# Side-chain swaps in a nanobody against a TetR-like protein

The target is a TetR-like C-terminal domain-containing protein from Streptococcus agalactiae.

Target sequence: LYEEVILKEMLSYMYTNKEIIKSFVCFFPNIYNIIKDYIKGMIIHSDIPDLEKQLETAYQIPYSFALDIYISTIESIILNWIDNDFTEEPEEIAKYITSVVRI

Starting nanobody, numbered sequentially: QVQLVETGGGLVQAGGSLRLSCAASGNIDSFDVMGWYRQAPGKQRELVAAILKNGVTKYADSVQGRFTISRDNAKNAVYLQMNSLTPEDTAVYFCNARKIRLYQGGRVDEYWGQGTQVTVSS

Predicted complex (target, then binder):
């Protein structure tokens, strides 16, 4: 799936830089918002084909609500991963995401 | 409930050394950051040194090169080795631990010890 490829690239980038990310989490007071903005930006500016149609079909609600739920669920999984010191491999996290928010 | 207990404070002559210890009731690996703050009379509490779970450290400019923070997982403790002490290092030193919960809105659970007095005489 196109979604899975984009997610895996984002997650692999974060995993490669996990030590830097943990240091920022510990020393930078606004890191929560910066991480959320990064995740949202990667999804919105991705080349996922027909994202609006896919989200409306999957969630059966208007795009703006469906997008918020989609992004928030992905954020929750990624933030938990960071909080647990990136224990899982990126492929495993991508699988968790696609298992919960399939479009 | 987390408890942090500092030991090792006391009176020392200028140029001397002290080693502070902070024992935790919980596993220190459960915290993202542990560190030492100090507060001199009439001053704000200031960071002295911090150490992350992964071993990365940060020091205040005023103590860089003189103080060393370390952790010992086997003893479940964090230490502050203080060398080349001056009267300006006189303060109450507090152990601090933080757990950051990004998935809970960026919530920070912060814990403090009771403090230990360090007095440096000239």
């Amino acid at each position: 799936l196109y979604e899975e490829v984009i997610l895996k690239e984002m997650l692999s980038y974060m995993y490669t830089n996990k030590e830097i990310i943990k240091s920022f989490v510990c020393f930078f007071p606004n890191i929560y918002n910066i991480i959320k903005d990064y995740i949202k930006g990667m999804i919105i500016h991705s080349d996922i084909p027909d994202l609006e149609k896919q989200l409306e079909t999957a969630y059966q609600i208007p795009y703006s609500f469906a997008l918020d739920i989609y992004i928030s669920t992905i954020e929750s999984i990624i933030l938990n991963w960071i909080d647990n010191d990136f224990t899982e491999e990126p492929e495993e996290i991508a699988k968790y995401i696609t298992s919960v928010v399939r479009i | 409930q987390v408890q942090l207990v500092e030991t090792g404070g006391g009176l020392v002559q200028a140029g001397g050394s002290l080693r502070l210890s902070c024992a935790a009731s919980g596993n220190i690996d459960s915290f993202d950051v542990m560190g030492w703050y100090r507060q001199a009379p009439g001053k704000q509490r200031e960071l002295v040194a911090a150490i992350l779970k992964n071993g990365v450290t940060k020091y205040a400019d005023s103590v860089q090169g003189r103080f060393t923070i370390s952790r010992d997982n086997a003893k479940n403790a964090v230490y502050l080795q203080m060398n080349s002490l001056t009267p300006e290092d006189t303060a109450v030193y507090f152990c601090n631990a933080r757990k950051i919960r990004l998935y809970q809105g960026g919530r920070v659970d912060e814990y403090w010890g009771q403090g230990t007095q360090v007095t440096v005489s000239s």

All structures and binding outcomes here are computed predictions, not measurements.

## Aspartate 29 to asparagine, leucine 102 to methionine

Q: Do these binder swaps sacrifice binding strength?

A: No, predicted strength is roughly preserved. Position 29 makes no stable contact either way. Met102 trades target Ile82 for Ile31 within the same hydrophobic patch, while binder Tyr103 loses target Asn80. The starting nanobody remains the reference, the best design so far, on which each new one builds.

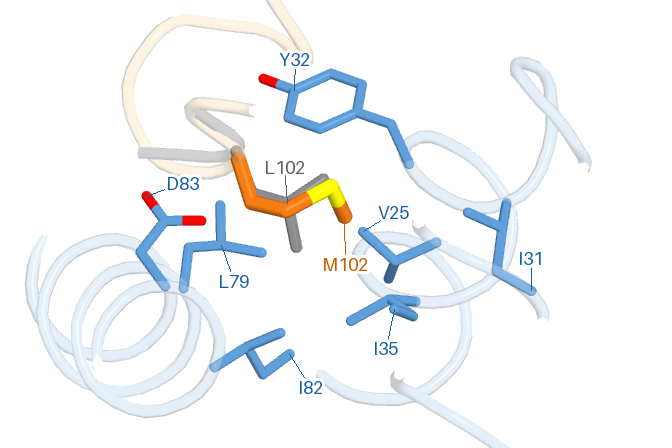
Leucine 102 (gray, old) to methionine (orange, new), with target residues including Ile31 and Ile82 in blue. Only one of the repeated predictions is pictured each time, with dashes for its possible hydrogen bonds; the discussion ignores those that don't recur across predictions.

## Valine 56 to glutamine, arginine 101 to leucine, glycine 106 to serine

Q: Do these swaps reduce affinity?

A: Yes, predicted affinity decreases. The original residues only graze the target, and the design cannot be placed reliably, so contacts leave this unexplained.

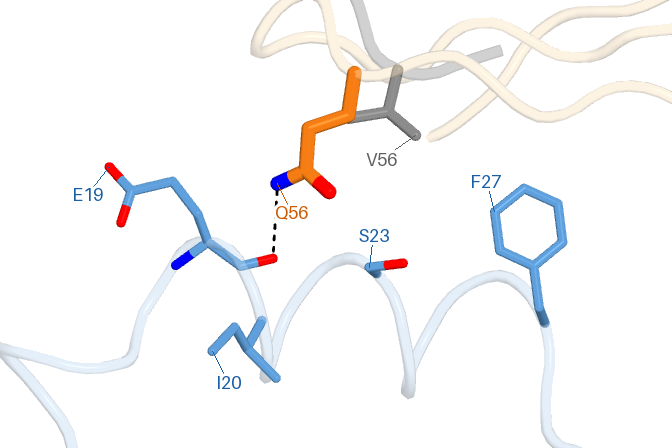
Valine 56 to glutamine, with target Ser23 and Phe27.

## Leucine 52 to tyrosine, lysine 99 to arginine

Q: Tighter or looser binding?

A: Much looser, by prediction, with no dependable binding arrangement. Leu52 rests against target Ser23, Cys26 and Phe27, where a ring may not fit. Lys99 only brushes target Asp83.

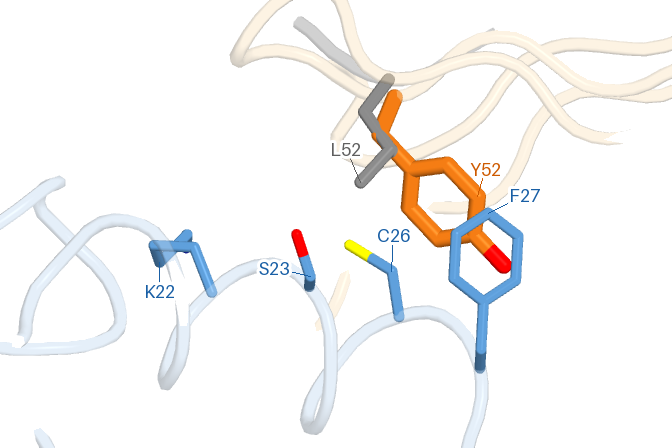
Leucine 52 to tyrosine, overlaid on the reference pose, with target Cys26 and Phe27.

## Isoleucine 100 to glycine, arginine 101 to lysine, leucine 102 to arginine

Q: Would adopting this design improve our hit?

A: No, a large predicted setback, with placement uncertain. Glycine removes the side chain covering target Val25 and Cys26, and Arg102 probably brings charge into a hydrophobic patch.

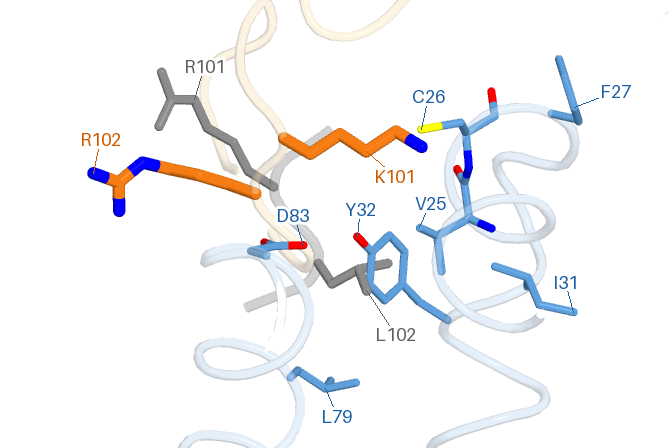
Leucine 102 to arginine and arginine 101 to lysine, with target Val25 and Asp83.

## Leucine 52 to phenylalanine, isoleucine 100 to leucine, glycine 106 to serine

Q: Do these swaps sacrifice binding strength?

A: Yes, modelled strength falls sharply, and no clear pose emerges. Leu52 and Ile100 both touch target Cys26. Their replacements are also hydrophobic, suggesting that shape matters.

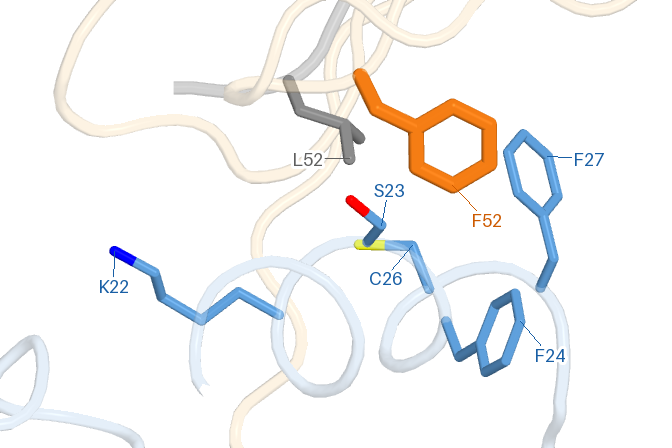
Leucine 52 to phenylalanine, with target Cys26 and Phe27.

## Arginine 101 to isoleucine, leucine 102 to serine, glycine 106 to threonine

Q: Does this combination reduce affinity?

A: Yes, predicted affinity drops greatly, leaving the pose unresolved. Small, polar serine probably cannot replace Leu102 against target Val25, Tyr32 and Leu79.

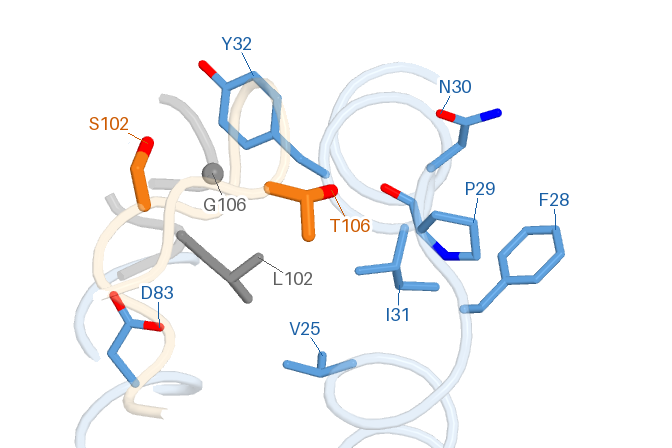
Leucine 102 to serine and glycine 106 to threonine, overlaid on the reference pose, with target Val25 and Tyr32.

## Leucine 102 to methionine, tyrosine 103 to serine

Q: Tighter or looser binding?

A: Much tighter, by prediction, making this the reference. Ser103 keeps the backbone hydrogen bond to target Asp83, adds another through its hydroxyl, and gains contact with target Leu79. The earlier Met102 design changes little, so serine probably drives the gain, perhaps jointly with methionine.

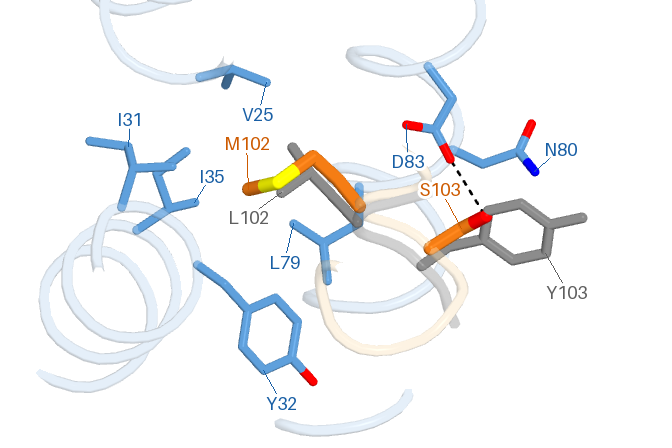
Leucine 102 to methionine and tyrosine 103 to serine, with target Leu79 and Asp83.

## Leucine 52 to methionine, lysine 53 to arginine, serine 103 to histidine

Q: Would replacing the reference with this design improve our hit?

A: No, a predicted setback. All three positions keep their contacts. Met52 also reaches target Lys22, whose salt bridge with binder Asp32 disappears, but the cause remains unclear.

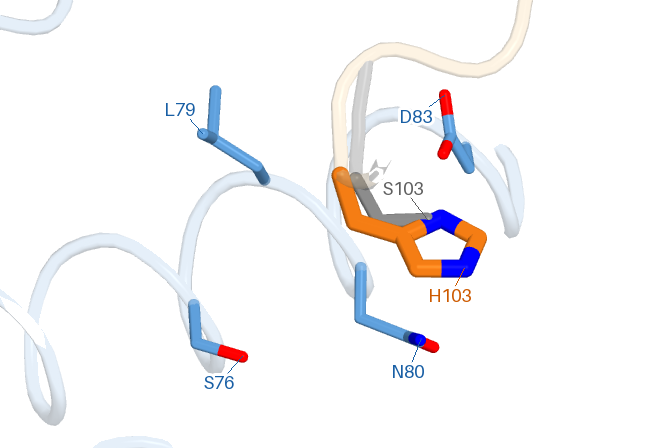
Serine 103 to histidine, with target Asn80 and Asp83.

## Aspartate 32 to threonine, arginine 98 to leucine, glycine 106 to asparagine

Q: Do these swaps sacrifice binding strength?

A: Yes, much predicted strength is lost, along with any reliable pose. Threonine cannot form the salt bridge to target Lys22, nor leucine the hydrogen bond to target Cys26's backbone. Either could matter.

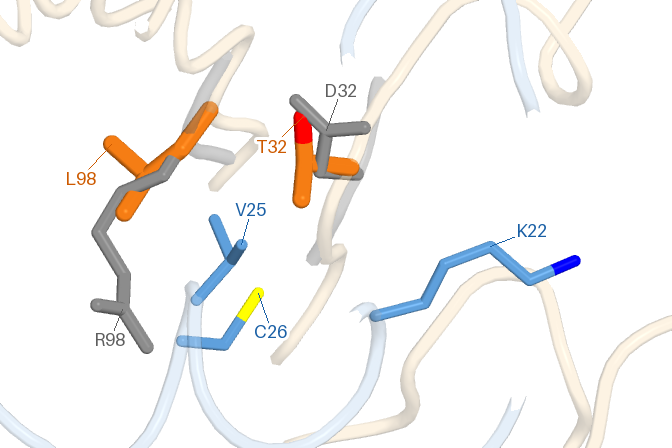
Aspartate 32 to threonine and arginine 98 to leucine, with target Lys22 and Cys26.

## Arginine 98 to histidine, glycine 105 to tyrosine

Q: Does this pair reduce affinity?

A: Yes, computed affinity falls steeply. Tyr105 gains packing against target Tyr32 and Leu79, but the shorter His98 loses the hydrogen bond to target Cys26. Contacts with target Lys22, Phe27 and Ile31 also go, and the losses apparently outweigh the gains.

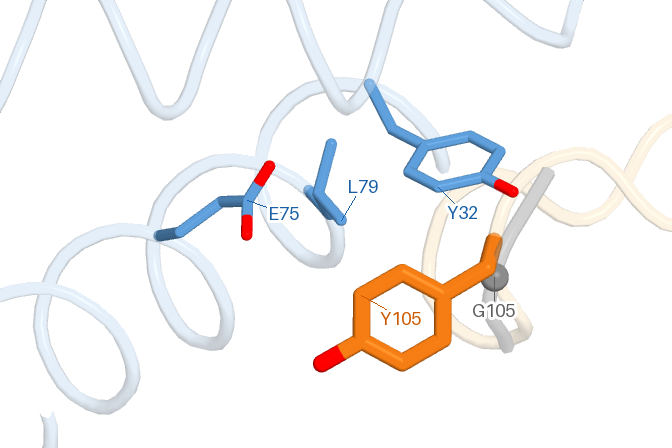
Glycine 105 to tyrosine, with target Tyr32 and Leu79.

## Valine 33 to threonine, serine 103 to tyrosine

Q: Tighter or looser binding?

A: Looser, by prediction. Tyr103 lacks serine's side-chain hydrogen bond to target Asp83. Thr33 only skims target Cys26, which also loses binder Arg98 and Ile100. Both regions may contribute.

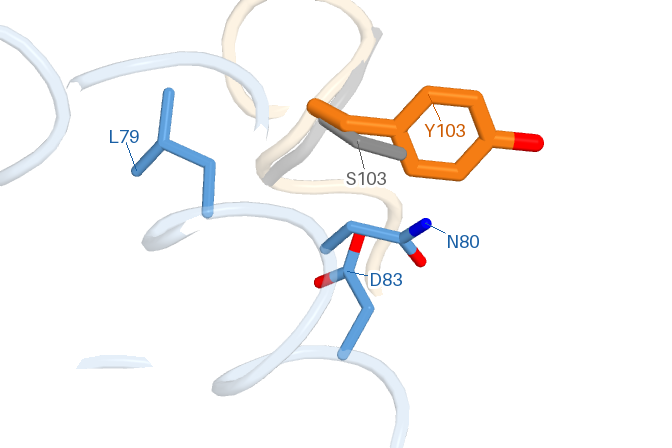
Serine 103 to tyrosine, with target Leu79 and Asp83.

## Aspartate 32 to glycine, arginine 101 to valine, serine 103 to threonine

Q: Would adopting this design improve our hit?

A: No, a major predicted setback, without a trustworthy pose. Glycine cannot bridge to target Lys22, and threonine's extra methyl may disturb hydrogen bonding to target Asp83.

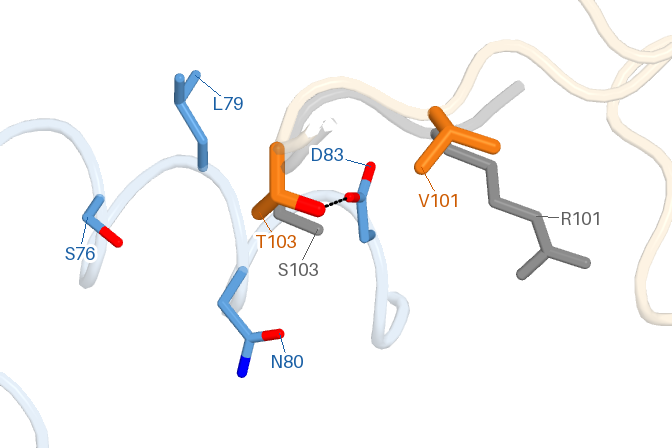
Serine 103 to threonine and arginine 101 to valine, with target Asn80 and Asp83.

## Valine 33 to phenylalanine, arginine 101 to phenylalanine, glycine 106 to aspartate

Q: Do these swaps sacrifice binding strength?

A: Yes, expected strength plunges, and placement is uncertain. Phe33 may crowd target Cys26, where valine fits, while losing Gly106 could restrict the binder's loop.

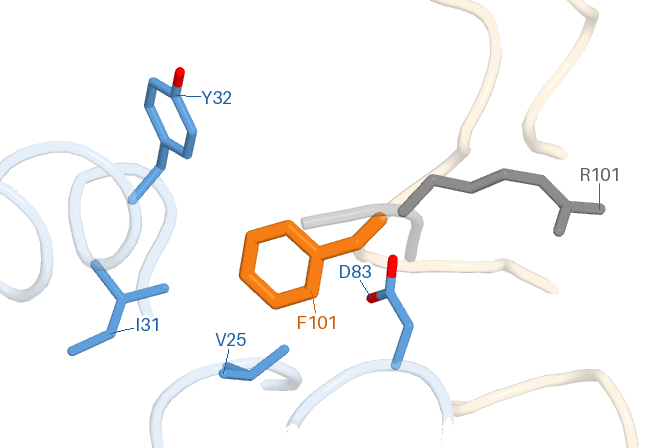
Arginine 101 to phenylalanine, overlaid on the reference pose, with target Tyr32 and Asp83.

## Aspartate 32 to asparagine, valine 33 to aspartate, leucine 52 to threonine

Q: Does this combination reduce affinity?

A: No, predicted affinity increases, and this becomes the reference. Neutral Asn32 gives up the salt bridge to target Lys22 but may relieve repulsion from target Asp85. Asp33 still touches target Cys26, and compact Thr52 retains target Cys26 and Phe27. No single swap can be credited.

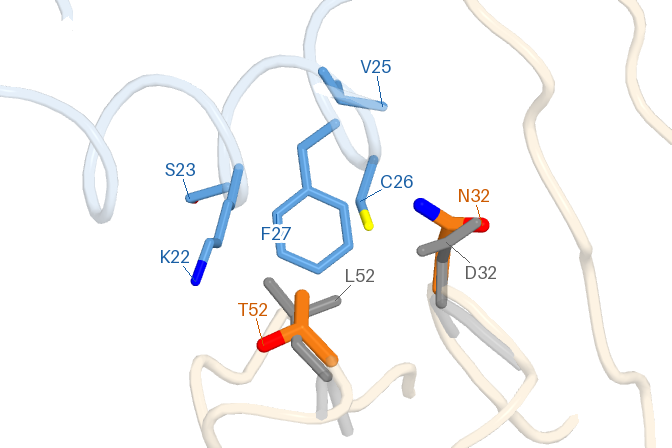
Leucine 52 to threonine and aspartate 32 to asparagine, with target Lys22, Cys26 and Phe27.

## Aspartate 33 to valine, methionine 102 to leucine, serine 103 to tyrosine

Q: Tighter or looser binding?

A: Much looser, by prediction. Leu102 trades target Ile31 for Ile82, and binder Ala50 leaves target Phe27. Tyr103 again lacks the side-chain hydrogen bond to target Asp83, a likely contributor.

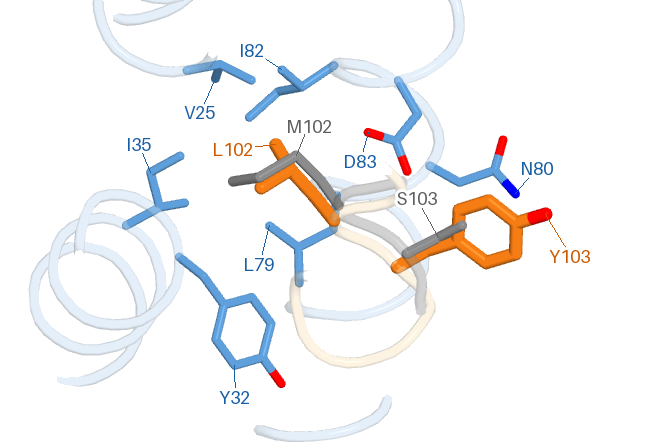
Methionine 102 to leucine and serine 103 to tyrosine, with target Ile82 and Asp83.

## Threonine 52 to serine, isoleucine 100 to valine, glycine 105 to serine

Q: Would replacing the reference with this design improve our hit?

A: No, a large predicted setback. Ser52 keeps its contacts, but the shorter Val100 loses target Cys26. Ser105 settles against target Tyr32, possibly costing loop flexibility. These modest changes explain the drop only partly.

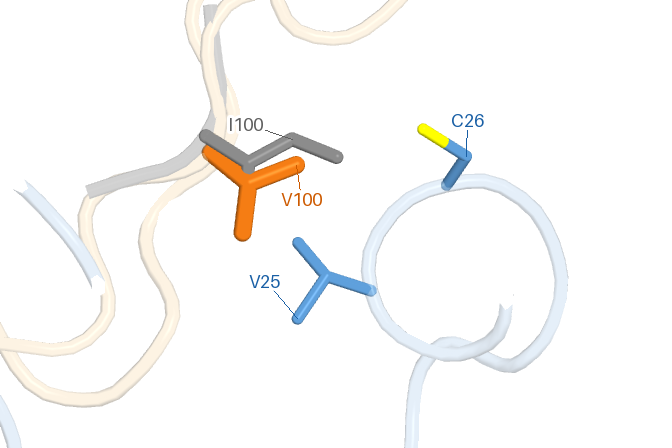
Isoleucine 100 to valine, with target Val25 and Cys26.

## Serine 30 to arginine, asparagine 54 to serine, arginine 101 to tyrosine

Q: Do these swaps sacrifice binding strength?

A: No, predicted strength improves, making this the reference. Contacts do not explain why: position 30 has no lasting partner, Ser54 loses the hydrogen bond to target Glu19, and position 101 still only grazes target Asp83.

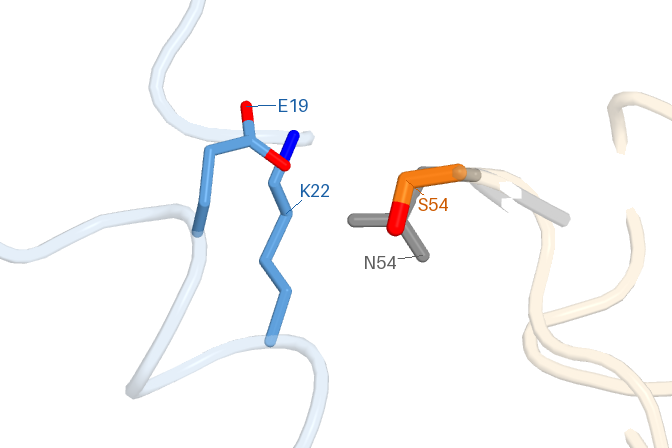
Asparagine 54 to serine, with target Glu19 and Lys22.

## Asparagine 32 to lysine, threonine 52 to leucine, threonine 57 to arginine

Q: Do these swaps reduce affinity?

A: Yes, predicted affinity falls sharply, with no convincing pose. Lys32 may repel target Lys22. Leu52 fits earlier references, and Thr57 has no stable contact to lose, though neither swap can be cleared.

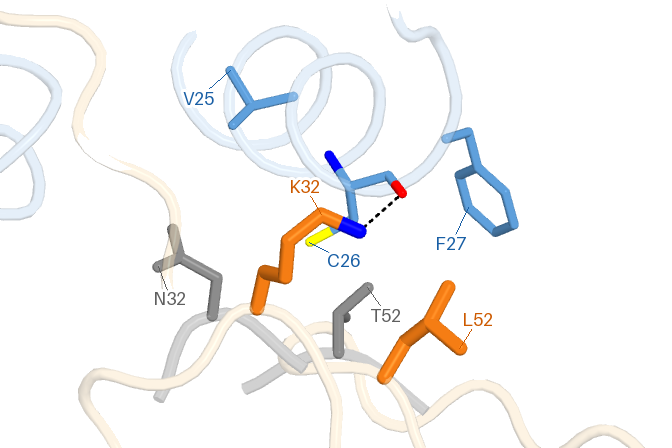
Threonine 52 to leucine and asparagine 32 to lysine, with target Cys26 and Phe27.

## What this target wants

The best design is the reference that introduces Arg30, Ser54 and Tyr101, carrying forward Asn32, Asp33, Thr52, Met102 and Ser103. Its predicted binding is far better than the starting nanobody's.

Final sequence: QVQLVETGGGLVQAGGSLRLSCAASGNIDRFNDMGWYRQAPGKQRELVAAITKSGVTKYADSVQGRFTISRDNAKNAVYLQMNSLTPEDTAVYFCNARKIYMSQGGRVDEYWGQGTQVTVSS

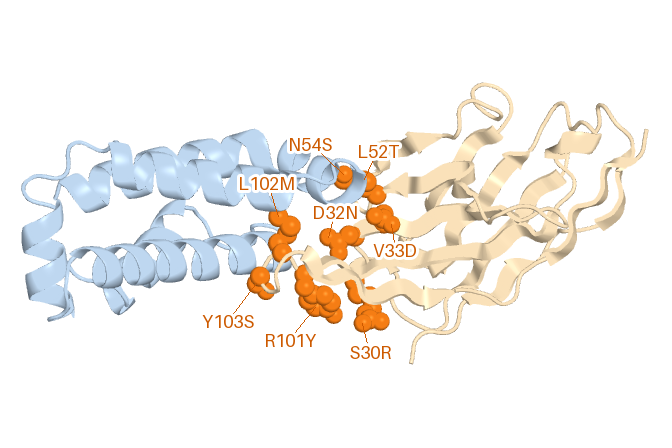
The final complex, with the target pale blue, the binder pale orange and changed side chains as orange spheres.

The predictions favor a hydrophobic methionine or leucine at binder position 102, against target Val25, Tyr32 and Leu79, beside a small Ser103 that hydrogen-bonds twice to target Asp83. Around target Cys26 and Phe27, they favor close packing from binder Ile100 and compact residues at 33 and 52, with Arg98 reaching the target backbone. Binder Ala50 and Lys58 also cover target Phe27, and binder Lys53 pairs with target Asp85.

They disfavor designs with rings at binder positions 33, 52 or 103, serine or arginine at 102, lysine at 32, or replacements for Arg98, Ile100, Gly105 or Gly106. Because every design combines swaps, these preferences remain inferences.